User: A methionine on one of the target's helices, with charged residues on either side, lies in the middle of this binding site. The target is a phosphotyrosine protein phosphatase I domain-containing protein from Bacteroidota, and the binder is a 65-residue minibinder.

Target sequence: MKILILCSDNSCLSQIAQGWLQSFDRTLIVHSAGISPAIEVHPLAVQTLASSGIDISHHKPEAVEKYIDEPWDYVITVSRDAEENCPAFTGKVRNLIHTSFYNPARAKGTPESIAGEFRRISNQVKMKMYDLYCDEIQNGGYGPTCTCGANRFCRCN

Starting binder: SRTEELYKEFKELYKIKDPEEKVRFLEDLFEEFFGEEAEGMSKEETDDMFDALLDFYLDWKENYA

The two are predicted to dock like this:
Amino acid sequence: MKILILCSDNSCLSQIAQGWLQSFDRTLIVHSAGISPAIEVHPLAVQTLASSGIDISHHKPEAVEKYIDEPWDYVITVSRDAEENCPAFTGKVRNLIHTSFYNPARAKGTPESIAGEFRRISNQVKMKMYDLYCDEIQNGGYGPTCTCGANRFCRCN
Amino acid sequence: SRTEELYKEFKELYKIKDPEEKVRFLEDLFEEFFGEEAEGMSKEETDDMFDALLDFYLDWKENYA
Repeated sequence: MKILILCSDNSCLSQIAQGWLQSFDRTLIVHSAGISPAIEVHPLAVQTLASSGIDISHHKPEAVEKYIDEPWDYVITVSRDAEENCPAFTGKVRNLIHTSFYNPARAKGTPESIAGEFRRISNQVKMKMYDLYCDEIQNGGYGPTCTCGANRFCRCN
Repeated sequence: SRTEELYKEFKELYKIKDPEEKVRFLEDLFEEFFGEEAEGMSKEETDDMFDALLDFYLDWKENYA
């Protein structure tokens, strides 16, 4: 299962989403990229995931153009800018999902307040990525809903 | 029981689709169920306890949803 996660500059939201989604299942092939990539991953994104045991300190932002010619099972945009400005893919994309978040890199305040915003947004991203993983990705990309009942509708774990 | 009450709330949390609303709901649950225990804790300890609650929900979701 190949998954590409996009935000504007690949320094914050898409890196956080990549880290969480990859942490759920090591058999997934998860990449992230940006429309206009930054020079480096945001230090608070690295720090926030490190507090949860996820190391993204070696990640480097990448341009989406690196990935547009490859096939993808999922392309997930996590910012409005990525949703609106995503280039056309020439490779086959099986599922395109848009789920934007507030970018915590825009937060203002004390260092503690800003770190708090990164943690809060990271938890939102974690929960959304886990919902997608359980409801869609584990189901082989057949749809957004999986009814976990005793009967004929569900292949949940 | 307290665990049964928590599971009822997890069923409601599961129905919420908006991630910001889900986290807000979980924050309210944390305060309701663990707010008194957290009053004497450092921020780091409180954050760890909240993280444990979040992971407990995800484990519940994997097995019950």

How do they fit together?

Expert: All structures and binding changes here are computed by a predictive model, and none is measured. The methionine is the target's Met127, contacted by binder residues Leu13, Lys22, Leu54 and Tyr57. The binder's third helix runs alongside the target's helix, pairing Asp47 and Asp51 with Arg119, Asp55 with Lys126, and Lys61 with Asp131 and Asp135. Residues numbered above 100 always belong to the target. Each mutant is compared with the baseline, the best design up to that point.

User: What does L26F do?

Expert: The predicted effect is strongly negative. Leu26, in the binder's second helix, only grazes Met127, and with phenylalanine the model cannot place the binder reliably. The ring may be too bulky for the space there. The starting design remains the baseline.

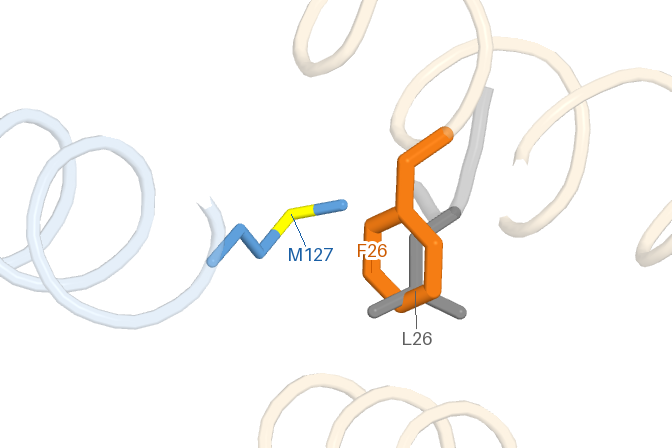
L26F beside the target's Met127, with the old side chain in gray, the new one in orange and target residues in blue. Each close-up shows one of several predicted models, with close polar atoms joined by dashes; the text follows the consensus of the predictions, so the two can differ.

User: And E62F, near the end of the third helix?

Expert: It is expected to enhance affinity, and it becomes the baseline. Glu62 hardly reaches Tyr130, whereas Phe62 rests against Phe153 and Arg155 in a target loop. That packing may contribute, but the benefit could also come from removing a negative charge near the target's Asp131 and Asp135.

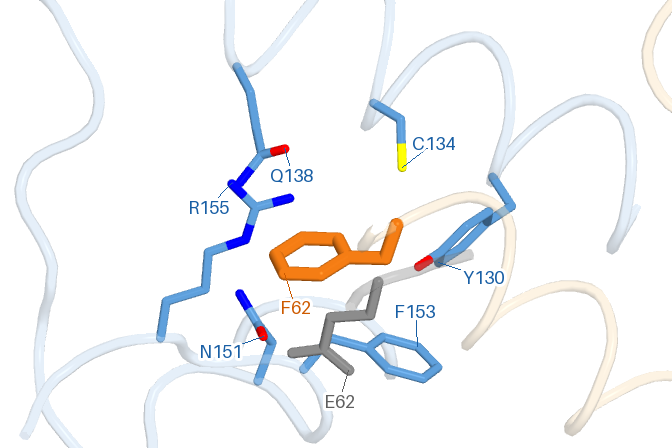
E62F with the target's Tyr130, Cys134, Phe153 and Arg155.

User: What about E27D/L58V?

Expert: The pair is expected to reduce affinity sharply, so neither is kept. In the baseline, Glu27 forms a salt bridge with Arg120, while Leu58 lies against Tyr130 and makes a backbone hydrogen bond to it. The mutant has no dependable binding position. Both side chains get shorter, and valine suits a helix less well, but either replacement could be responsible.

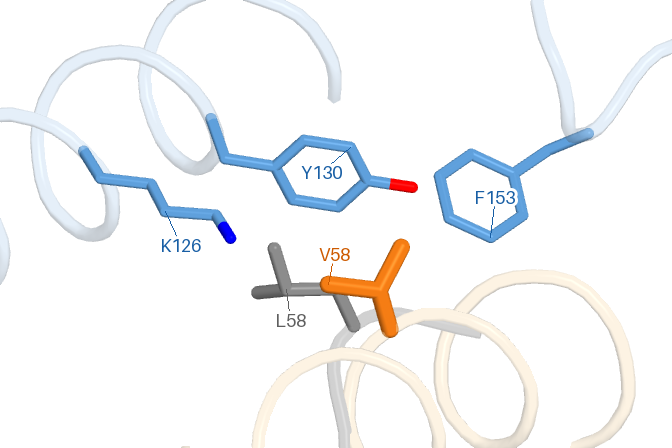
L58V near the target's Lys126, Tyr130 and Phe153, with the mutant laid onto the earlier design's pose.

User: How does D51F fare?

Expert: Its predicted effect is large and negative, and it is dropped. Asp51, in the third helix, pairs with Arg119. Phenylalanine cannot form that salt bridge, and the modelled arrangement becomes uncertain. The lost charge, the added bulk or both could explain this.

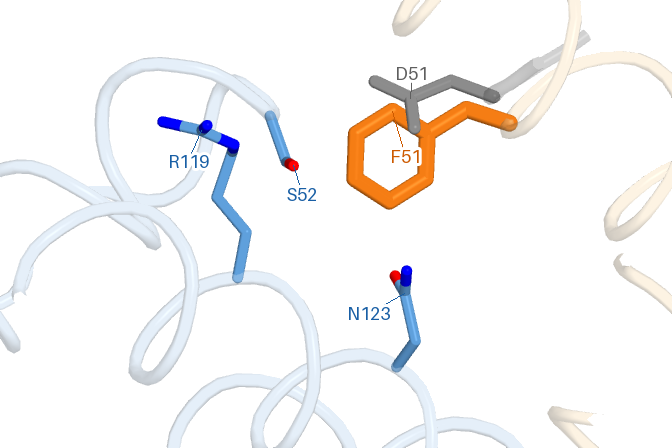
D51F with the target's Ser52, Arg119 and Asn123.

User: What happens with F62M?

Expert: Predicted affinity stays about the same, and Phe62 stays. Methionine keeps the contact with Phe153 and trades Arg155 for Tyr130 and Cys134. Elsewhere, the binder's Lys43 comes close to the like-charged Arg119. A flexible nonpolar chain apparently serves as well as a ring here.

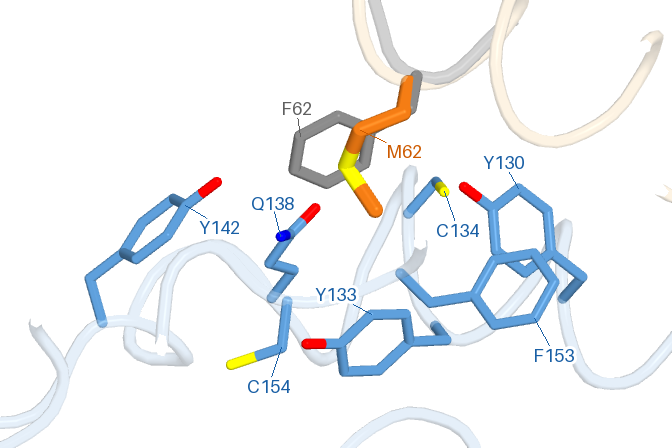
F62M among the target's Tyr130, Cys134, Gln138 and Phe153.

User: And a positive charge there, F62R?

Expert: The predicted effect is neutral, leaving the baseline as it is. Arg62 gives up the packing against Phe153 and Arg155 and merely brushes Tyr130. Since that costs nothing evident, the earlier gain may owe more to losing glutamate than to adding a ring.

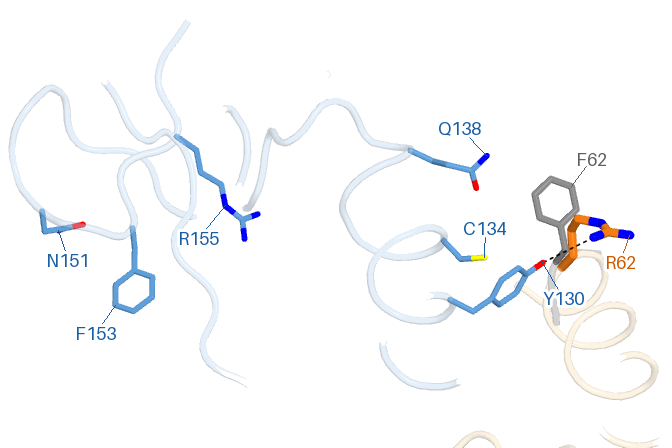
F62R with the target's Tyr130, Cys134, Phe153 and Arg155.

User: What does E20D/F62Y do?

Expert: This mutant is expected to reduce affinity and is set aside. In the second helix, Glu20 lies against Gln124; Asp20 hydrogen-bonds to it and forms a salt bridge with Arg120. Tyr62 leaves the loop for Tyr130 and Cys134 and hydrogen-bonds to Asp131. Meanwhile, binder Pro19 loses Lys128, and Lys61 loses its salt bridge with Asp135. The new polar contacts may not repay those losses, though the two replacements cannot be judged separately.

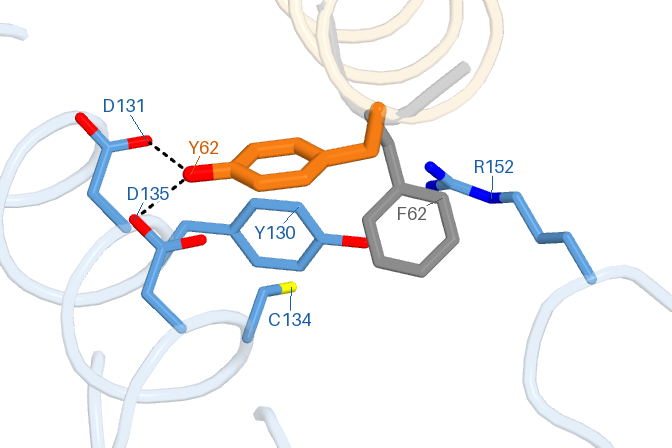
F62Y with the target's Tyr130, Asp131, Cys134 and Asp135, with the old binder laid onto the new pose.

User: What about K61Y?

Expert: Little change in affinity is expected, so Lys61 remains. This third-helix lysine touches Tyr130 and forms salt bridges with Asp131 and Asp135. Tyrosine hydrogen-bonds to the same aspartates, keeps Tyr130 and adds Cys134. Hydrogen bonding and packing seem able to stand in for the charge.

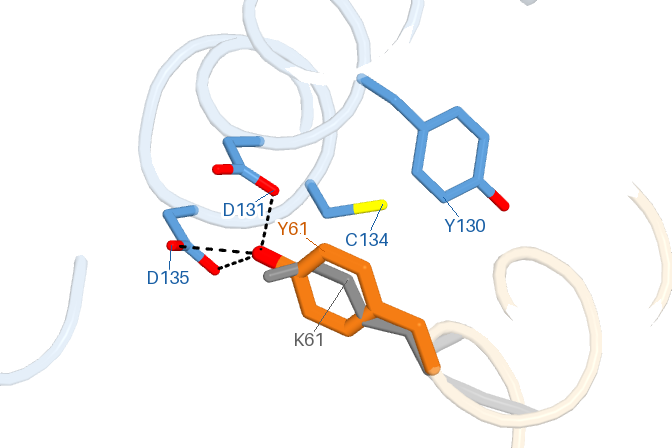
K61Y with the target's Tyr130, Asp131, Cys134 and Asp135.

User: Does Y57M change anything?

Expert: The predicted effect is negligible, and the baseline holds. Both side chains lie against Met127 from the third helix, which suggests that nonpolar contact is enough. The binder's Tyr14 and Lys22 also pick up a hydrogen bond and a salt bridge, respectively, to Asp131, without a net gain.

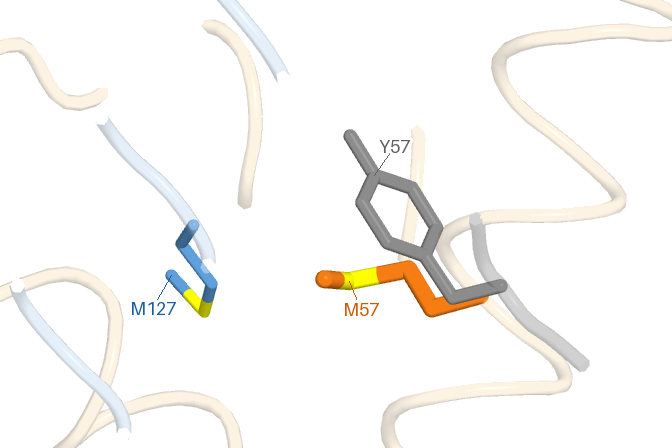
Y57M beside the target's Met127.

User: How about E20T/F50S?

Expert: A steep reduction in affinity is expected, and both replacements are discarded. Thr20 hydrogen-bonds to Gln124, where glutamate simply rested against it. Phe50, in the third helix, skims Arg119 and Asn123, and serine skims only Arg119. Such small contact changes do not explain the result. Losing the large ring might loosen the binder's own core, but this pair cannot establish that.

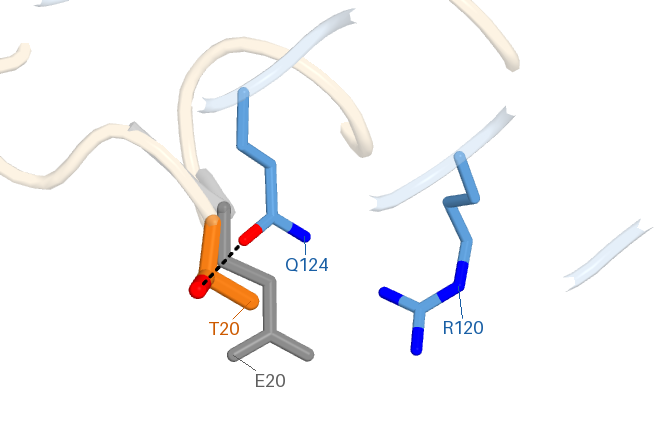
E20T with the target's Arg120 and Gln124.

User: What is the effect of D59I?

Expert: It is predicted to be about neutral, so Asp59 is retained. The aspartate, late in the third helix, only just reaches Phe153, while isoleucine settles against that ring. However, neighbouring Leu58 loses its backbone hydrogen bond to Tyr130, and the two changes may cancel.

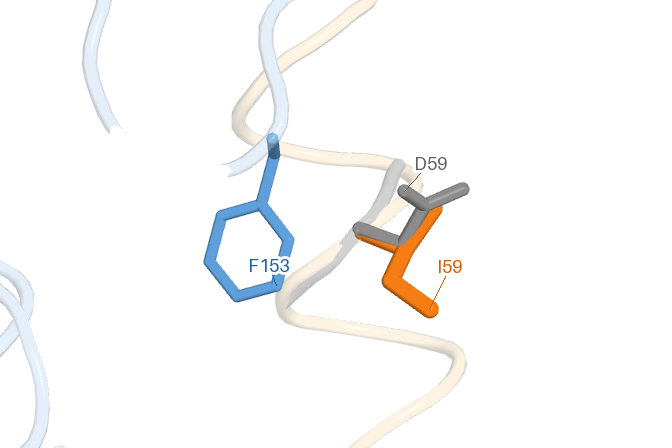
D59I beside the target's Phe153.

User: And F50L by itself?

Expert: The predicted effect is heavily negative, so Phe50 stays. Its faint contacts with Arg119 and Asn123 give way to no lasting target contact, and binder Lys61 stops lying against Asp131. With leucine and the serine-containing mutant both faring poorly, a reasonable inference is that the ring supports the binder's shape from within.

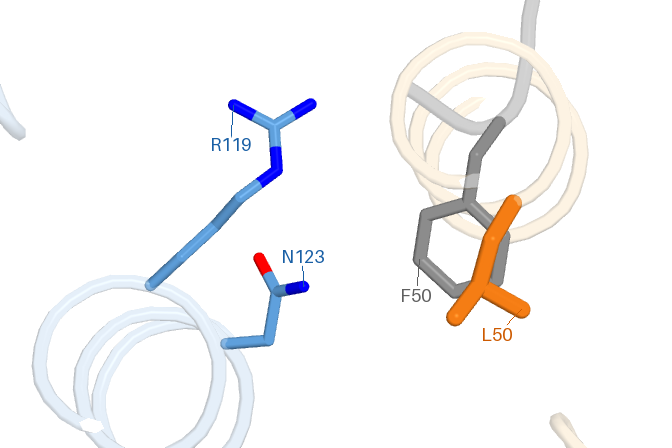
F50L near the target's Arg119 and Asn123.

User: What does E20V/L54F do?

Expert: It is expected to enhance affinity greatly, and both replacements join Phe62 in the new baseline. Val20 still meets Gln124, and Phe54, midway along the third helix, meets Asn123, Lys126 and Met127 just as leucine does. Around them, binder Lys22 gains a salt bridge with Asp131, Val23 reaches Met127, and Lys43 approaches Arg119. Pro19 loses Gln124, Glu27 loses its salt bridge with Arg120, and Lys61 no longer lies against Asp131.

The larger ring may fill the centre better, and valine may be easier to bury than a charged glutamate. Neither is tested alone, so the credit belongs to the pair.

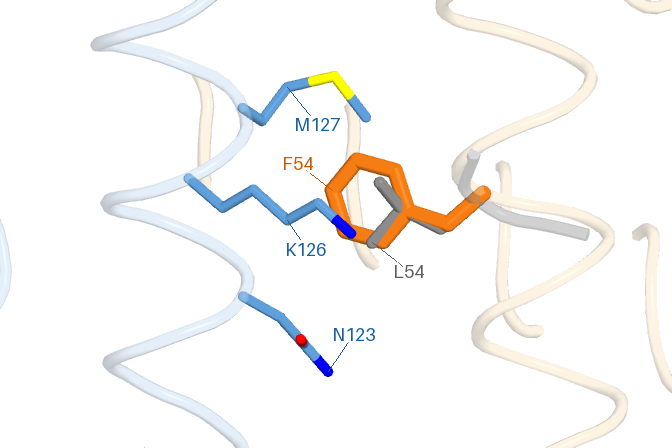
L54F against the target's Asn123, Lys126 and Met127.

User: What about N63Q?

Expert: No real shift in affinity is predicted, and the replacement is not adopted. Near the binder's C-terminus, asparagine and glutamine both make only glancing contact with Arg155. A slightly longer amide seems to matter little at this edge.

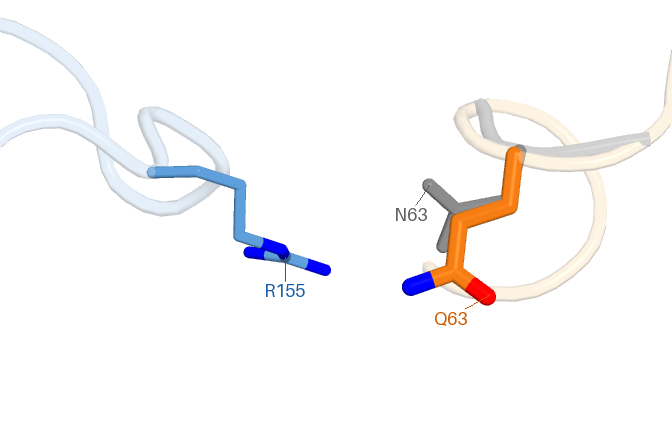
N63Q near the target's Arg155.

User: And L58M?

Expert: The predicted effect is essentially nil, so Leu58 remains. Methionine preserves the packing and backbone hydrogen bond with Tyr130 and extends to the target's Phe24 and Lys126. Binder Lys61 also reaches Cys134. The extra reach brings no clear benefit, perhaps because leucine already covers the useful surface.

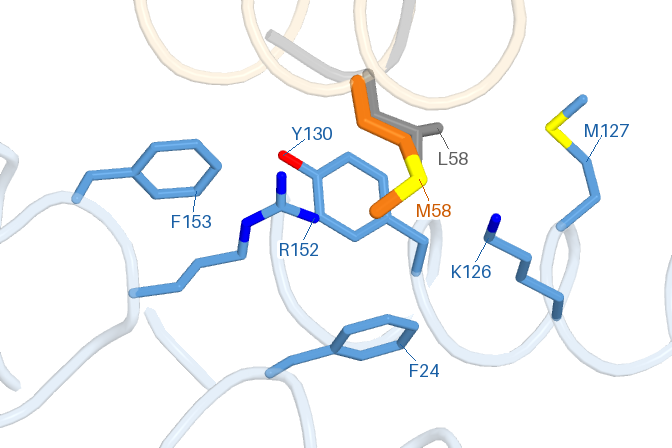
L58M among the target's Phe24, Lys126, Tyr130 and Phe153.

User: How does V20D/K22M fare?

Expert: It is expected to reduce affinity severely, and the baseline is unchanged. Val20 contacts Gln124, while Lys22, also in the second helix, lies along Met127 and pairs with Asp131. The model finds no trustworthy placement for the mutant. Returning an acid to position 20 and removing the lysine's charge are both plausible causes. Asp20 also appears in the unfavorable E20D/F62Y, but never alone.

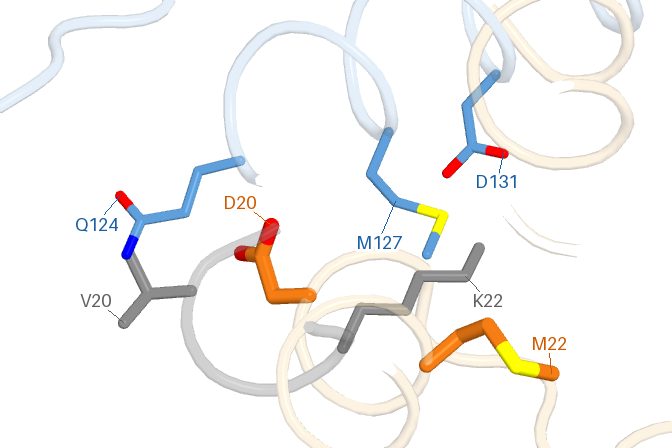
V20D/K22M with the target's Gln124, Met127 and Asp131, with the mutant laid onto the earlier design's pose.

User: What happens with F62K?

Expert: Expected affinity is roughly unchanged, and Phe62 is kept. In this baseline the ring sits against Gln138 and Phe153, whereas lysine only brushes Tyr130. Binder Asp55 also loses a salt bridge with Arg152. As with arginine, this suggests that loop packing at position 62 is dispensable.

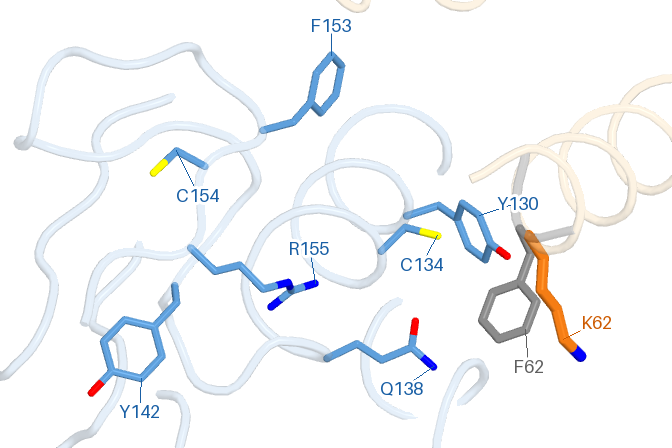
F62K with the target's Tyr130, Gln138, Phe153 and Arg155.

User: Which design comes out best overall?

Expert: It is the starting binder with E20V/L54F/E62F. Its predicted binding is far stronger than the start's, and its interface is modelled with confidence.

Final binder: SRTEELYKEFKELYKIKDPVEKVRFLEDLFEEFFGEEAEGMSKEETDDMFDALFDFYLDWKFNYA

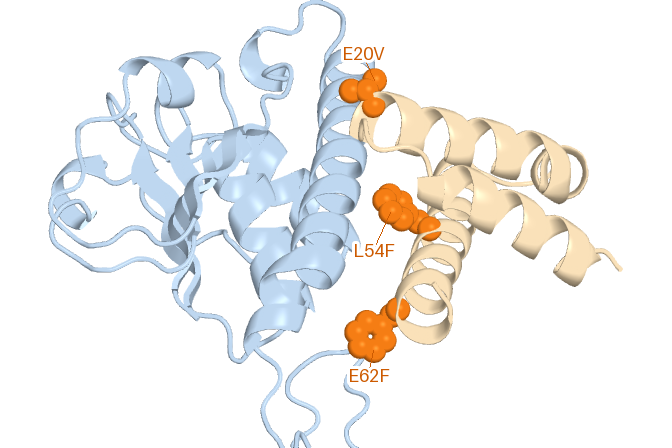
The whole final complex, with the target in pale blue, the binder in pale orange and the side chains that differ from the start as orange spheres.

User: So what does this target want from a binder?

Expert: The predictions favor a nonpolar centre around the target's Met127, supplied by binder Val23, Phe54 and Tyr57. The largest predicted gain comes from Phe54 together with Val20, which faces Gln124. Leu58 covers Tyr130, and methionine is tolerated at either 57 or 58.

Around that centre, the favored design matches the target's charges. Asp47 and Asp51 face Arg119, Asp55 faces Lys126 and Arg152, Lys22 faces Asp131, and Lys61 faces Asp131 and Asp135, where tyrosine does about as well. At position 62, phenylalanine is favored over glutamate, and methionine, arginine and lysine are comparable to phenylalanine. Extra contacts from positions 58 and 59 bring no predicted gain.

The predictions argue against phenylalanine at 26 or 51 and against shrinking Phe50. Leu26 and Phe50 hardly contact the target, yet both appear sensitive to size. Asp20, Tyr62, Met22 and E27D/L58V also call for caution, although their predicted losses come only from paired replacements.